Mutating a nanobody against a bacterial nucleotidyltransferase domain protein

The target is a bacterial protein containing a polymerase beta nucleotidyltransferase domain. Its site is a mostly helical surface mixing hydrophobic and charged side chains.

Target sequence: MEGKIQNYFKGKKEIASVYLFGSFVSGKFTKASDVDLAVLFEHACMESAESLKEKYMSELGRILRKDIDIIVMNTAGEMLLNQIYKKGKPILNQNRKFEKIFRIKSFMVYSDFEIYLKQIQNHFIRKIMET

Starting nanobody: QVQLVESGGGLVQAGGSLRLSCAASGYTSSITEIGWFRQAPGKEREGVAAMSADSDSTLYADSVKGRFTISRDKGKNTVYLQMDSLKPEDTATYYCAAGALDGYGVRVTHWGQGTQVTVSS

Modelled complex:
């Protein structure tokens, strides 16, 4: 399976990297089998990313005889990117420099969510102490 | 465990320069990204400059491009932020930050305590 995915994407200039991302299949009995992929597009190809994503899902679905889901990493949220990098299996990397810059960008776009949670916790503690 | 210690902050006049240093110690081989964030009073913390731990790849916030330079001394686990042509709007607490492989991916996993930079007009 992984070799077929790699061969499908290999040489596609619009693709910087591909990850096999763990499937959450046990909670979705309306489908036979899911293959979850995360795809990093080169910047110049982002205008076409959604149409290319649909094309890849259709073509690769026929090759694998499975339902294919593709996450576009370029527009994914920080929490999803963290899960892809933590738990994803790298299948292909055709532009290491672009991916390193993308990782640095993601690192610099630090989520304010943890700061927001601390503010909520401090507010909650203060309310408790008033009673 | 990784420890980050900043130094080099201070008071400087507009147009001046400062160089911040961040010494990393502990399990530094686990670091994948390292860089600088800043927070001005009443503002959200923002990324300023960062680099890959294993290459020369760097990235800068648009507001500091051409004025700030991130670099490192690979042999001493020290990262620098050279800040030139400083403006009053660069006034903030500057934090060294690192991302490590300990399960967070591209998130900041370690913070320094911060160093104050004040740019007077």

Numbering is sequential along each chain, without an antibody scheme. All structures and binding effects are model predictions, and experiments might disagree. Each round mutates the incumbent, the best nanobody so far.

Q: What does A50I/S55W do to the starting design?

A: It is predicted to be severely damaging. In CDR2, Ala50 originally rests against target Phe107 and Met108, and Ser55 against target Lys100. The variant cannot be placed reliably. Added bulk may crowd the interface, but either mutation could be responsible.

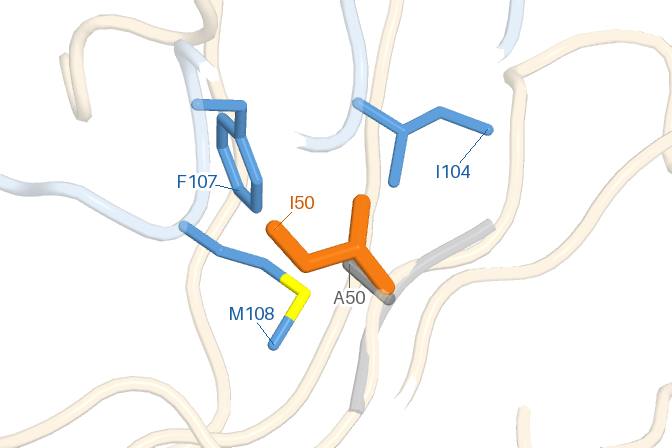
A50I is overlaid on the earlier pose, with the old side chain gray, the new one orange, and target Ile104, Phe107 and Met108 blue. Here and below, any dashes link polar atoms that lie close in one sampled model; the description keeps to bonds found in a majority of the models.

Q: How does A50V/G99S fare?

A: The pair is predicted to impair binding greatly. It enlarges binder Ala50 and CDR3 Gly99, both beside target Phe107. No dependable pose emerges to reveal the cause.

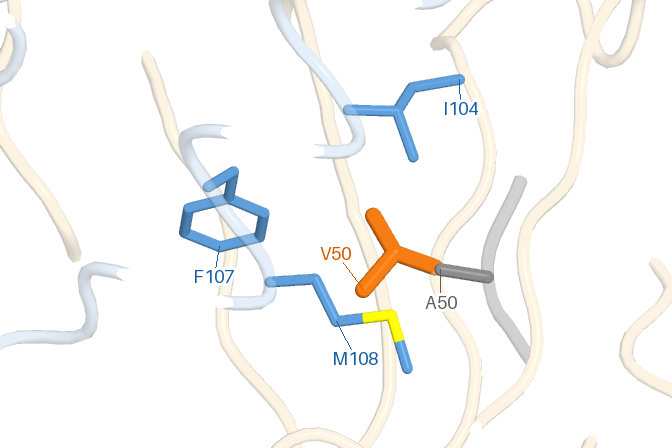
A50V is shown with target Ile104, Phe107 and Met108.

Q: What follows from T58W/R107N?

A: This is predicted to be beneficial, and the variant becomes the incumbent. CDR3 Arg107 formed a salt bridge with target Glu78; the shorter, neutral asparagine hydrogen-bonds to target Asn82. In CDR2, Trp58 only grazes target Ile101 and Ile104, but Asp56 gains a salt bridge with target Lys100, and Leu59 trades target Met108 for Ile101. The new polar pairings may help, though neither mutation is tested alone.

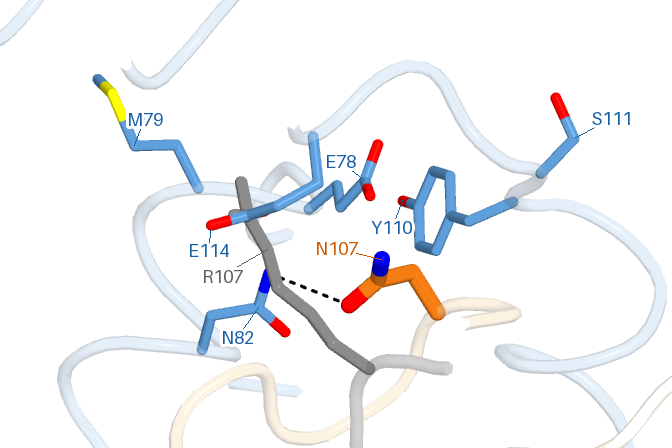
R107N appears among target residues including Glu78, Asn82 and Tyr110.

Q: How does G103K/N107P compare with this incumbent?

A: It is expected to be a much weaker binder. CDR3 Gly103 brushed target Lys86, whereas lysine finds no lasting partner. Proline touches target Asn82 but cannot donate a hydrogen bond. The nanobody shifts, losing backbone hydrogen bonds from its Gly105 to target Arg103 and its Val106 to target Asn82, which suggests a distorted loop.

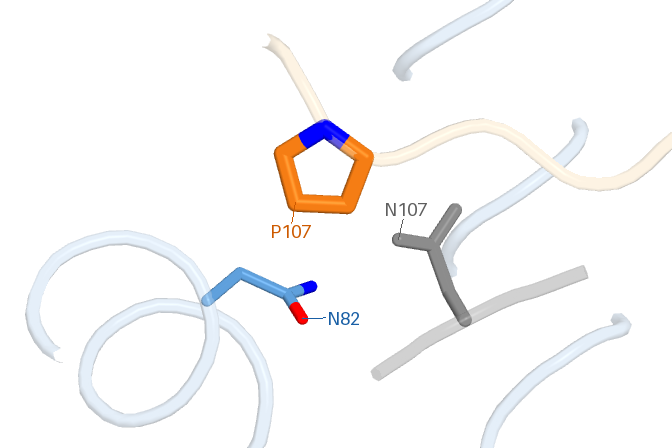
N107P is drawn beside target Asn82, with the old binder overlaid on the new pose.

Q: What about L59Y/N107Q/V108L?

A: The combination is predicted to be strongly deleterious. Binder Tyr59 reaches target Met108 but gives up Ile101 and Ile104, while binder Gln107 bonds to target Arg103 instead of Asn82. CDR3 Val108 lay against target Phe107 and Ser111; leucine holds no stable contact. Both backbone bonds disappear again, so the longer side chains may fit poorly.

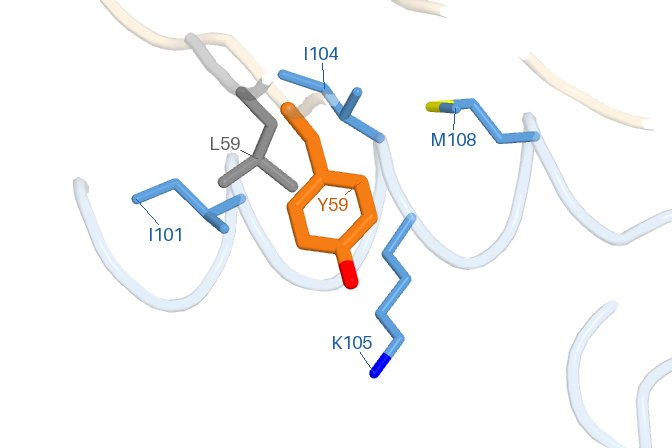
L59Y is shown with target Ile101, Ile104, Lys105 and Met108.

Q: What is the effect of A50G/D54T?

A: These CDR2 mutations are predicted to impair binding severely. Glycine removes the methyl group facing target Phe107 and Met108, and threonine removes the charge paired with target Lys100. Either loss could matter, but no reliable pose is available.

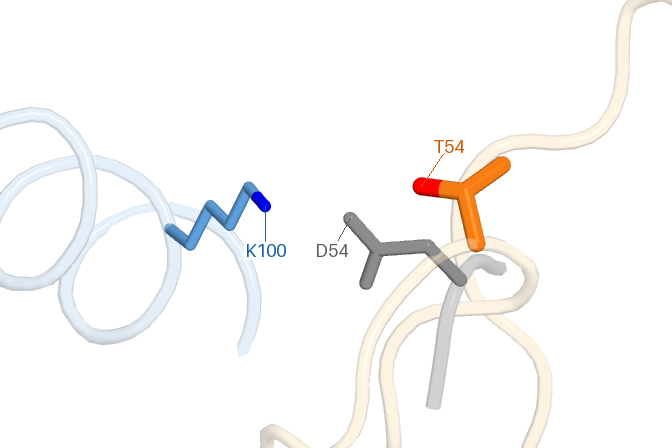
D54T is overlaid on the earlier pose beside target Lys100.

Q: How does L59M/N107K perform?

A: It is predicted to be deleterious. Like tyrosine, binder Met59 exchanges target Ile101 and Ile104 for Met108. Binder Lys107 replaces the bond to target Asn82 with a salt bridge to Glu114, which apparently does not compensate.

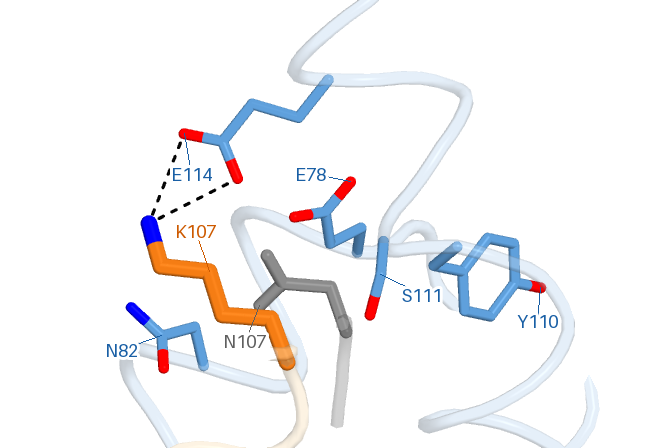
N107K appears with target residues including Glu78, Asn82 and Glu114.

Q: What comes of S57G/L59I/A98G?

A: A weaker binder is expected. CDR2 Ser57 leaned on target Lys97 and Ile101, which glycine only skims. Binder Ile59 keeps leucine's contacts and adds target Met108, while CDR3 position 98 still just grazes target Phe107. The glycines may loosen the loops enough to outweigh the added packing.

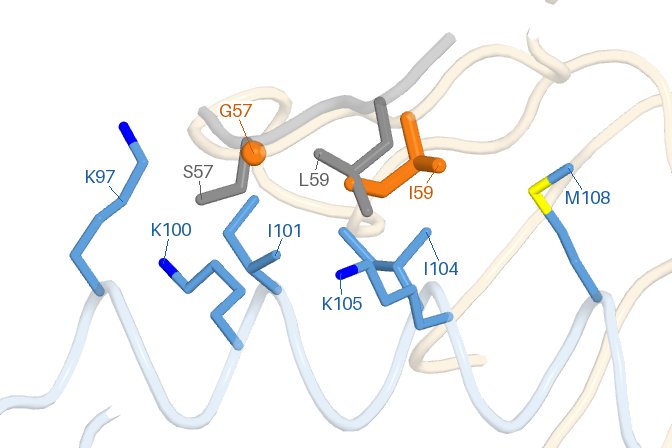
L59I and S57G face target residues including Lys97, Ile101 and Met108.

Q: What does T32E/M51G/G105D do?

A: It is predicted to be highly damaging. CDR1 Thr32 and CDR2 Met51 lightly touched target Arg103 and Ile104, respectively, and binder Gly105 bonded to target Arg103. Aspartate may restrict a turn that glycine allows, but without a trustworthy pose the cause stays open.

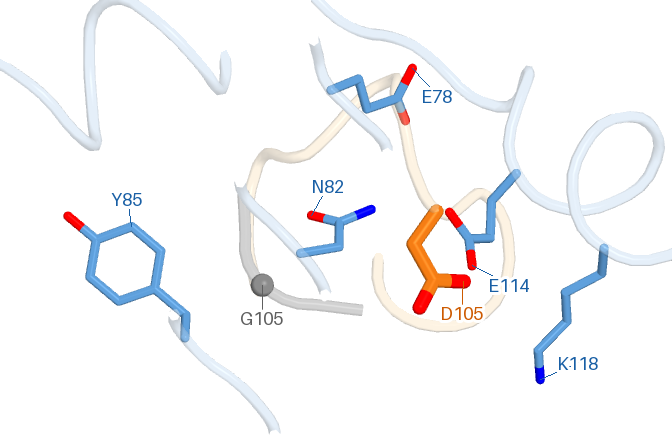
G105D is overlaid on the earlier pose near target Glu78, Asn82, Tyr85, Glu114 and Lys118.

Q: How does W58R/G99S compare?

A: The pair is predicted to impair binding. Binder position 58 remains peripheral, while Ser99 meets target Phe107 more closely than glycine did. The pose moves, bringing binder Thr109 to target Ser111 and Glu114 but separating binder Asp56 from target Lys100 and binder Leu59 from target Ile101. The exchange appears unfavorable.

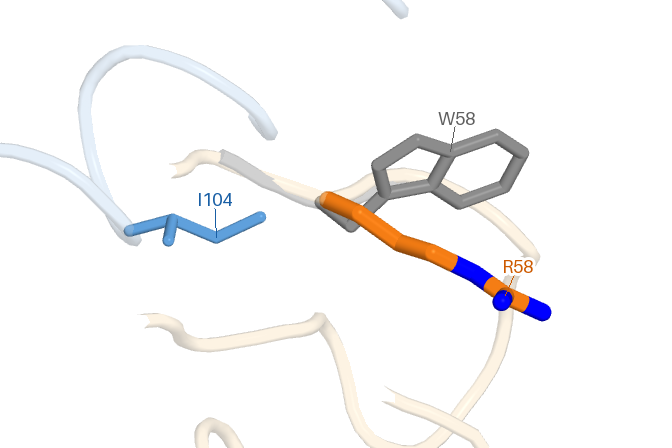
W58R is drawn near target Ile104, with the old binder overlaid on the new pose.

Q: And G105Y/N107T/V108L?

A: This set is predicted to be damaging. Binder Tyr105 reaches target Pro90 but loses the backbone bond to Arg103. Binder Thr107 and Leu108 make only glancing contacts, and Val106 leaves target Leu81, Asn82 and Tyr85 for Lys86. CDR3 seems to lose its close fit.

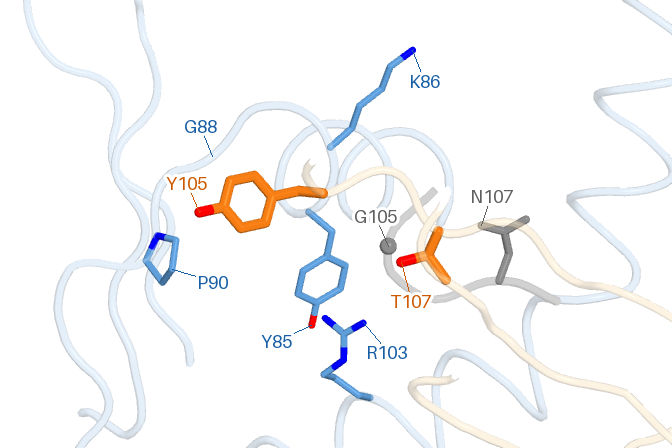
G105Y and N107T appear near target Tyr85, Pro90 and Arg103, with the old binder overlaid on the new pose.

Q: What happens with G35Y/N107M?

A: A far weaker binder is expected. CDR1 Gly35 lay just within reach of target Phe107, where a ring may lack room, and methionine lacks the amide suited to target Asn82. The pose is too uncertain to confirm either explanation.

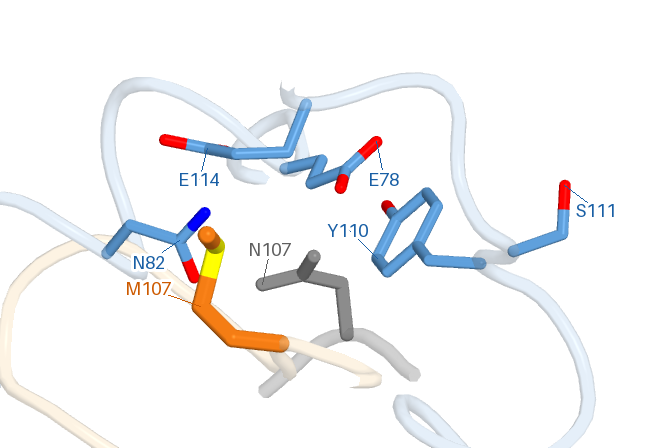
N107M is overlaid on the earlier pose near target residues including Asn82 and Tyr110.

Q: How does S52L/N107D fare?

A: It is predicted to be strongly deleterious. CDR2 Ser52 hardly met target Ile104; leucine presses against Lys100, Arg103 and Ile104. Binder Asp107 turns from target Asn82 to Lys86. In the shifted pose, binder Glu33 loses packing against target Arg103 and Ile104, and binder Asp54 loses its salt bridge. Leucine may be displacing useful neighbors.

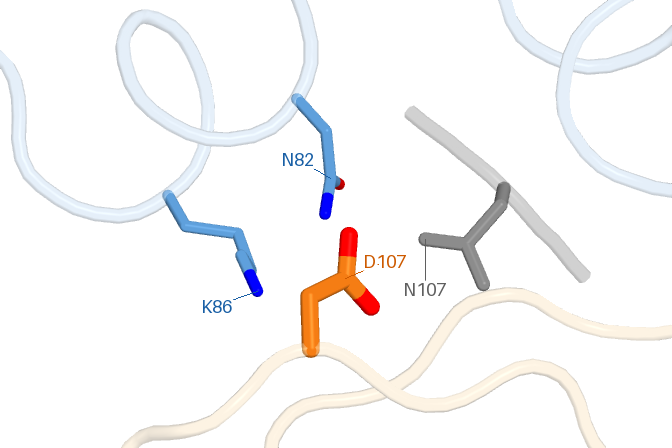
N107D is shown with target Asn82 and Lys86, with the old binder overlaid on the new pose.

Q: What is the effect of A50V/G99S/Y104E?

A: Together they are predicted to impair binding. Binder Val50 adds target Ile104 to alanine's contacts, and binder Ser99 rests on target Phe107, so both can fit in a shifted pose. However, CDR3 Tyr104 touched target Lys118 and made a backbone bond to Asn82, whereas glutamate finds no consistent partner. Losing the backbone bonds of binder Gly105 and Val106 probably adds to the cost.

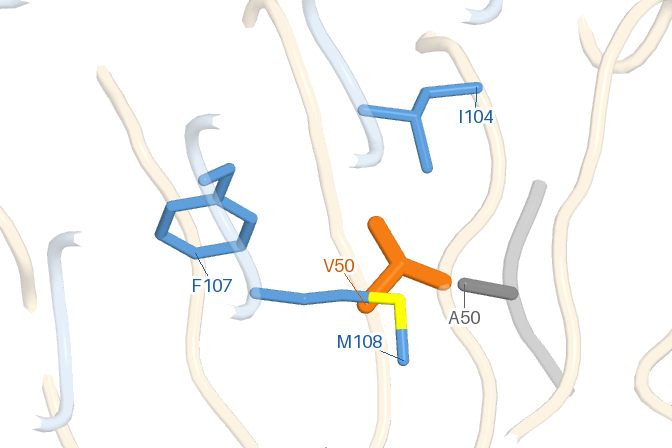
A50V appears beside target Ile104, Phe107 and Met108.

Q: What about G99S/G105P/N107R?

A: The result is predicted to be deleterious. Binder Ser99 again meets target Phe107, and arginine restores the salt bridge to target Glu78. Proline also touches Glu78, but the backbone bonds to target Arg103 and Asn82 vanish. These may be worth more than the added contacts.

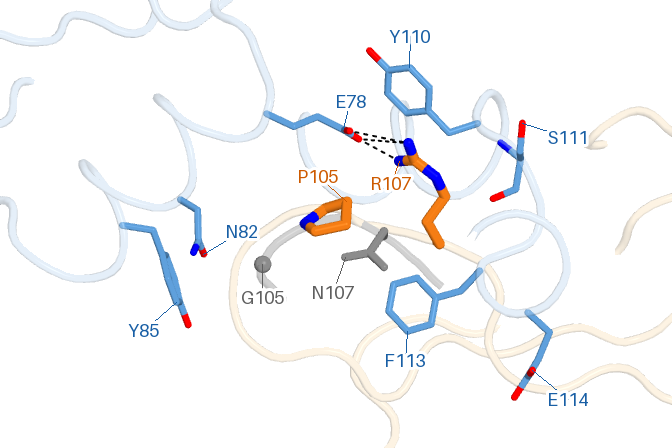
N107R and G105P are drawn with target residues including Glu78, Asn82 and Phe113.

Q: How does S57F/L59V/L101G perform?

A: It is predicted to improve binding and becomes the incumbent. Binder Phe57 keeps serine's contacts and adds target Lys100, plausibly because a ring suits lysine's hydrocarbon stem. Binder Val59 retains target Ile101, Ile104 and Lys105 while adding Met108. CDR3 position 101 has no persistent contact before or after. Binder Val106 gains packing against target Asn82 and Arg103, and binder Asn107 gains a backbone bond to Asn82, although binder Asp56 loses its salt bridge. No single mutation can take the credit.

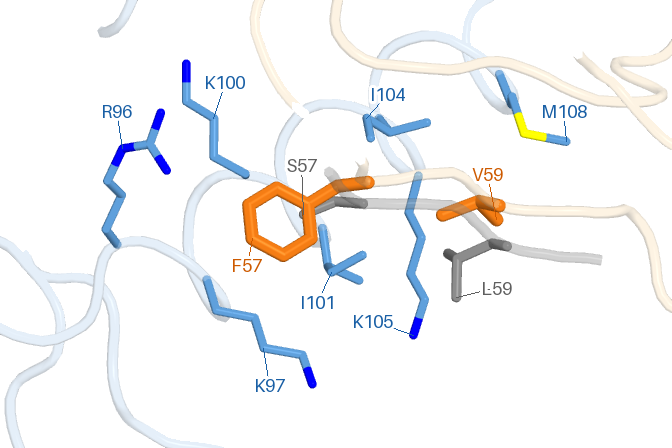
L59V and S57F face target residues including Lys97, Lys100, Ile101 and Met108.

Q: What follows from D54Y/F57P/Y104F?

A: This is predicted to be very damaging. Tyrosine abolishes the salt bridge from binder Asp54 to target Lys100, proline gives up target Lys97, and binder Phe104 retains only a light touch on target Lys86. The nanobody shifts, perhaps because CDR2 loses both charge pairing and packing.

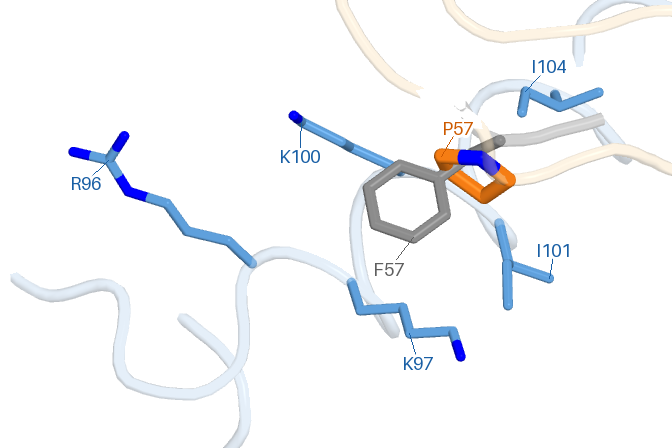
F57P is shown with target Arg96, Lys97, Lys100, Ile101 and Ile104.

The best design carries S57F/T58W/L59V/L101G/R107N. It is expected to be a much stronger binder than the start, and its interface is modelled with confidence.

Final sequence: QVQLVESGGGLVQAGGSLRLSCAASGYTSSITEIGWFRQAPGKEREGVAAMSADSDFWVYADSVKGRFTISRDKGKNTVYLQMDSLKPEDTATYYCAAGAGDGYGVNVTHWGQGTQVTVSS

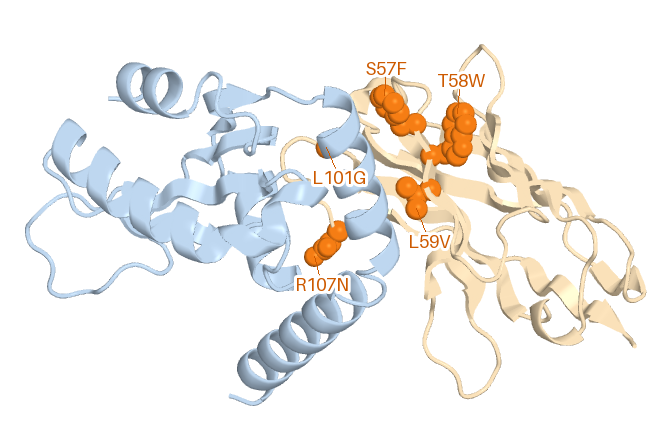
The final complex shows the target in pale blue, the binder in pale orange, and side chains changed from the start as orange spheres.

The predictions favor covering target Phe107 and Met108 with the binder's framework Phe37 and small Ala50, with Val108 also against Phe107. They favor acidic binder residues, Glu33 and Asp54, opposite target Arg103 and Lys100. Along the target helix from Lys97 to Met108, the preferred CDR2 combination is aromatic Phe57 with compact, branched Val59. In CDR3, they favor Gly105 bonding to target Arg103, hydrophobic Val106 against target Leu81 and Tyr85, and neutral, polar Asn107 beside target Asn82.

Disfavored variants include those that resize binder Ala50, remove Asp54's charge, enlarge Gly35, Ser52, Gly99 or Val108, or break CDR3's backbone bonds. Because the mutations come in groups, these cautions are inferences, but added contacts repeatedly fail to improve predicted binding when those backbone bonds are lost.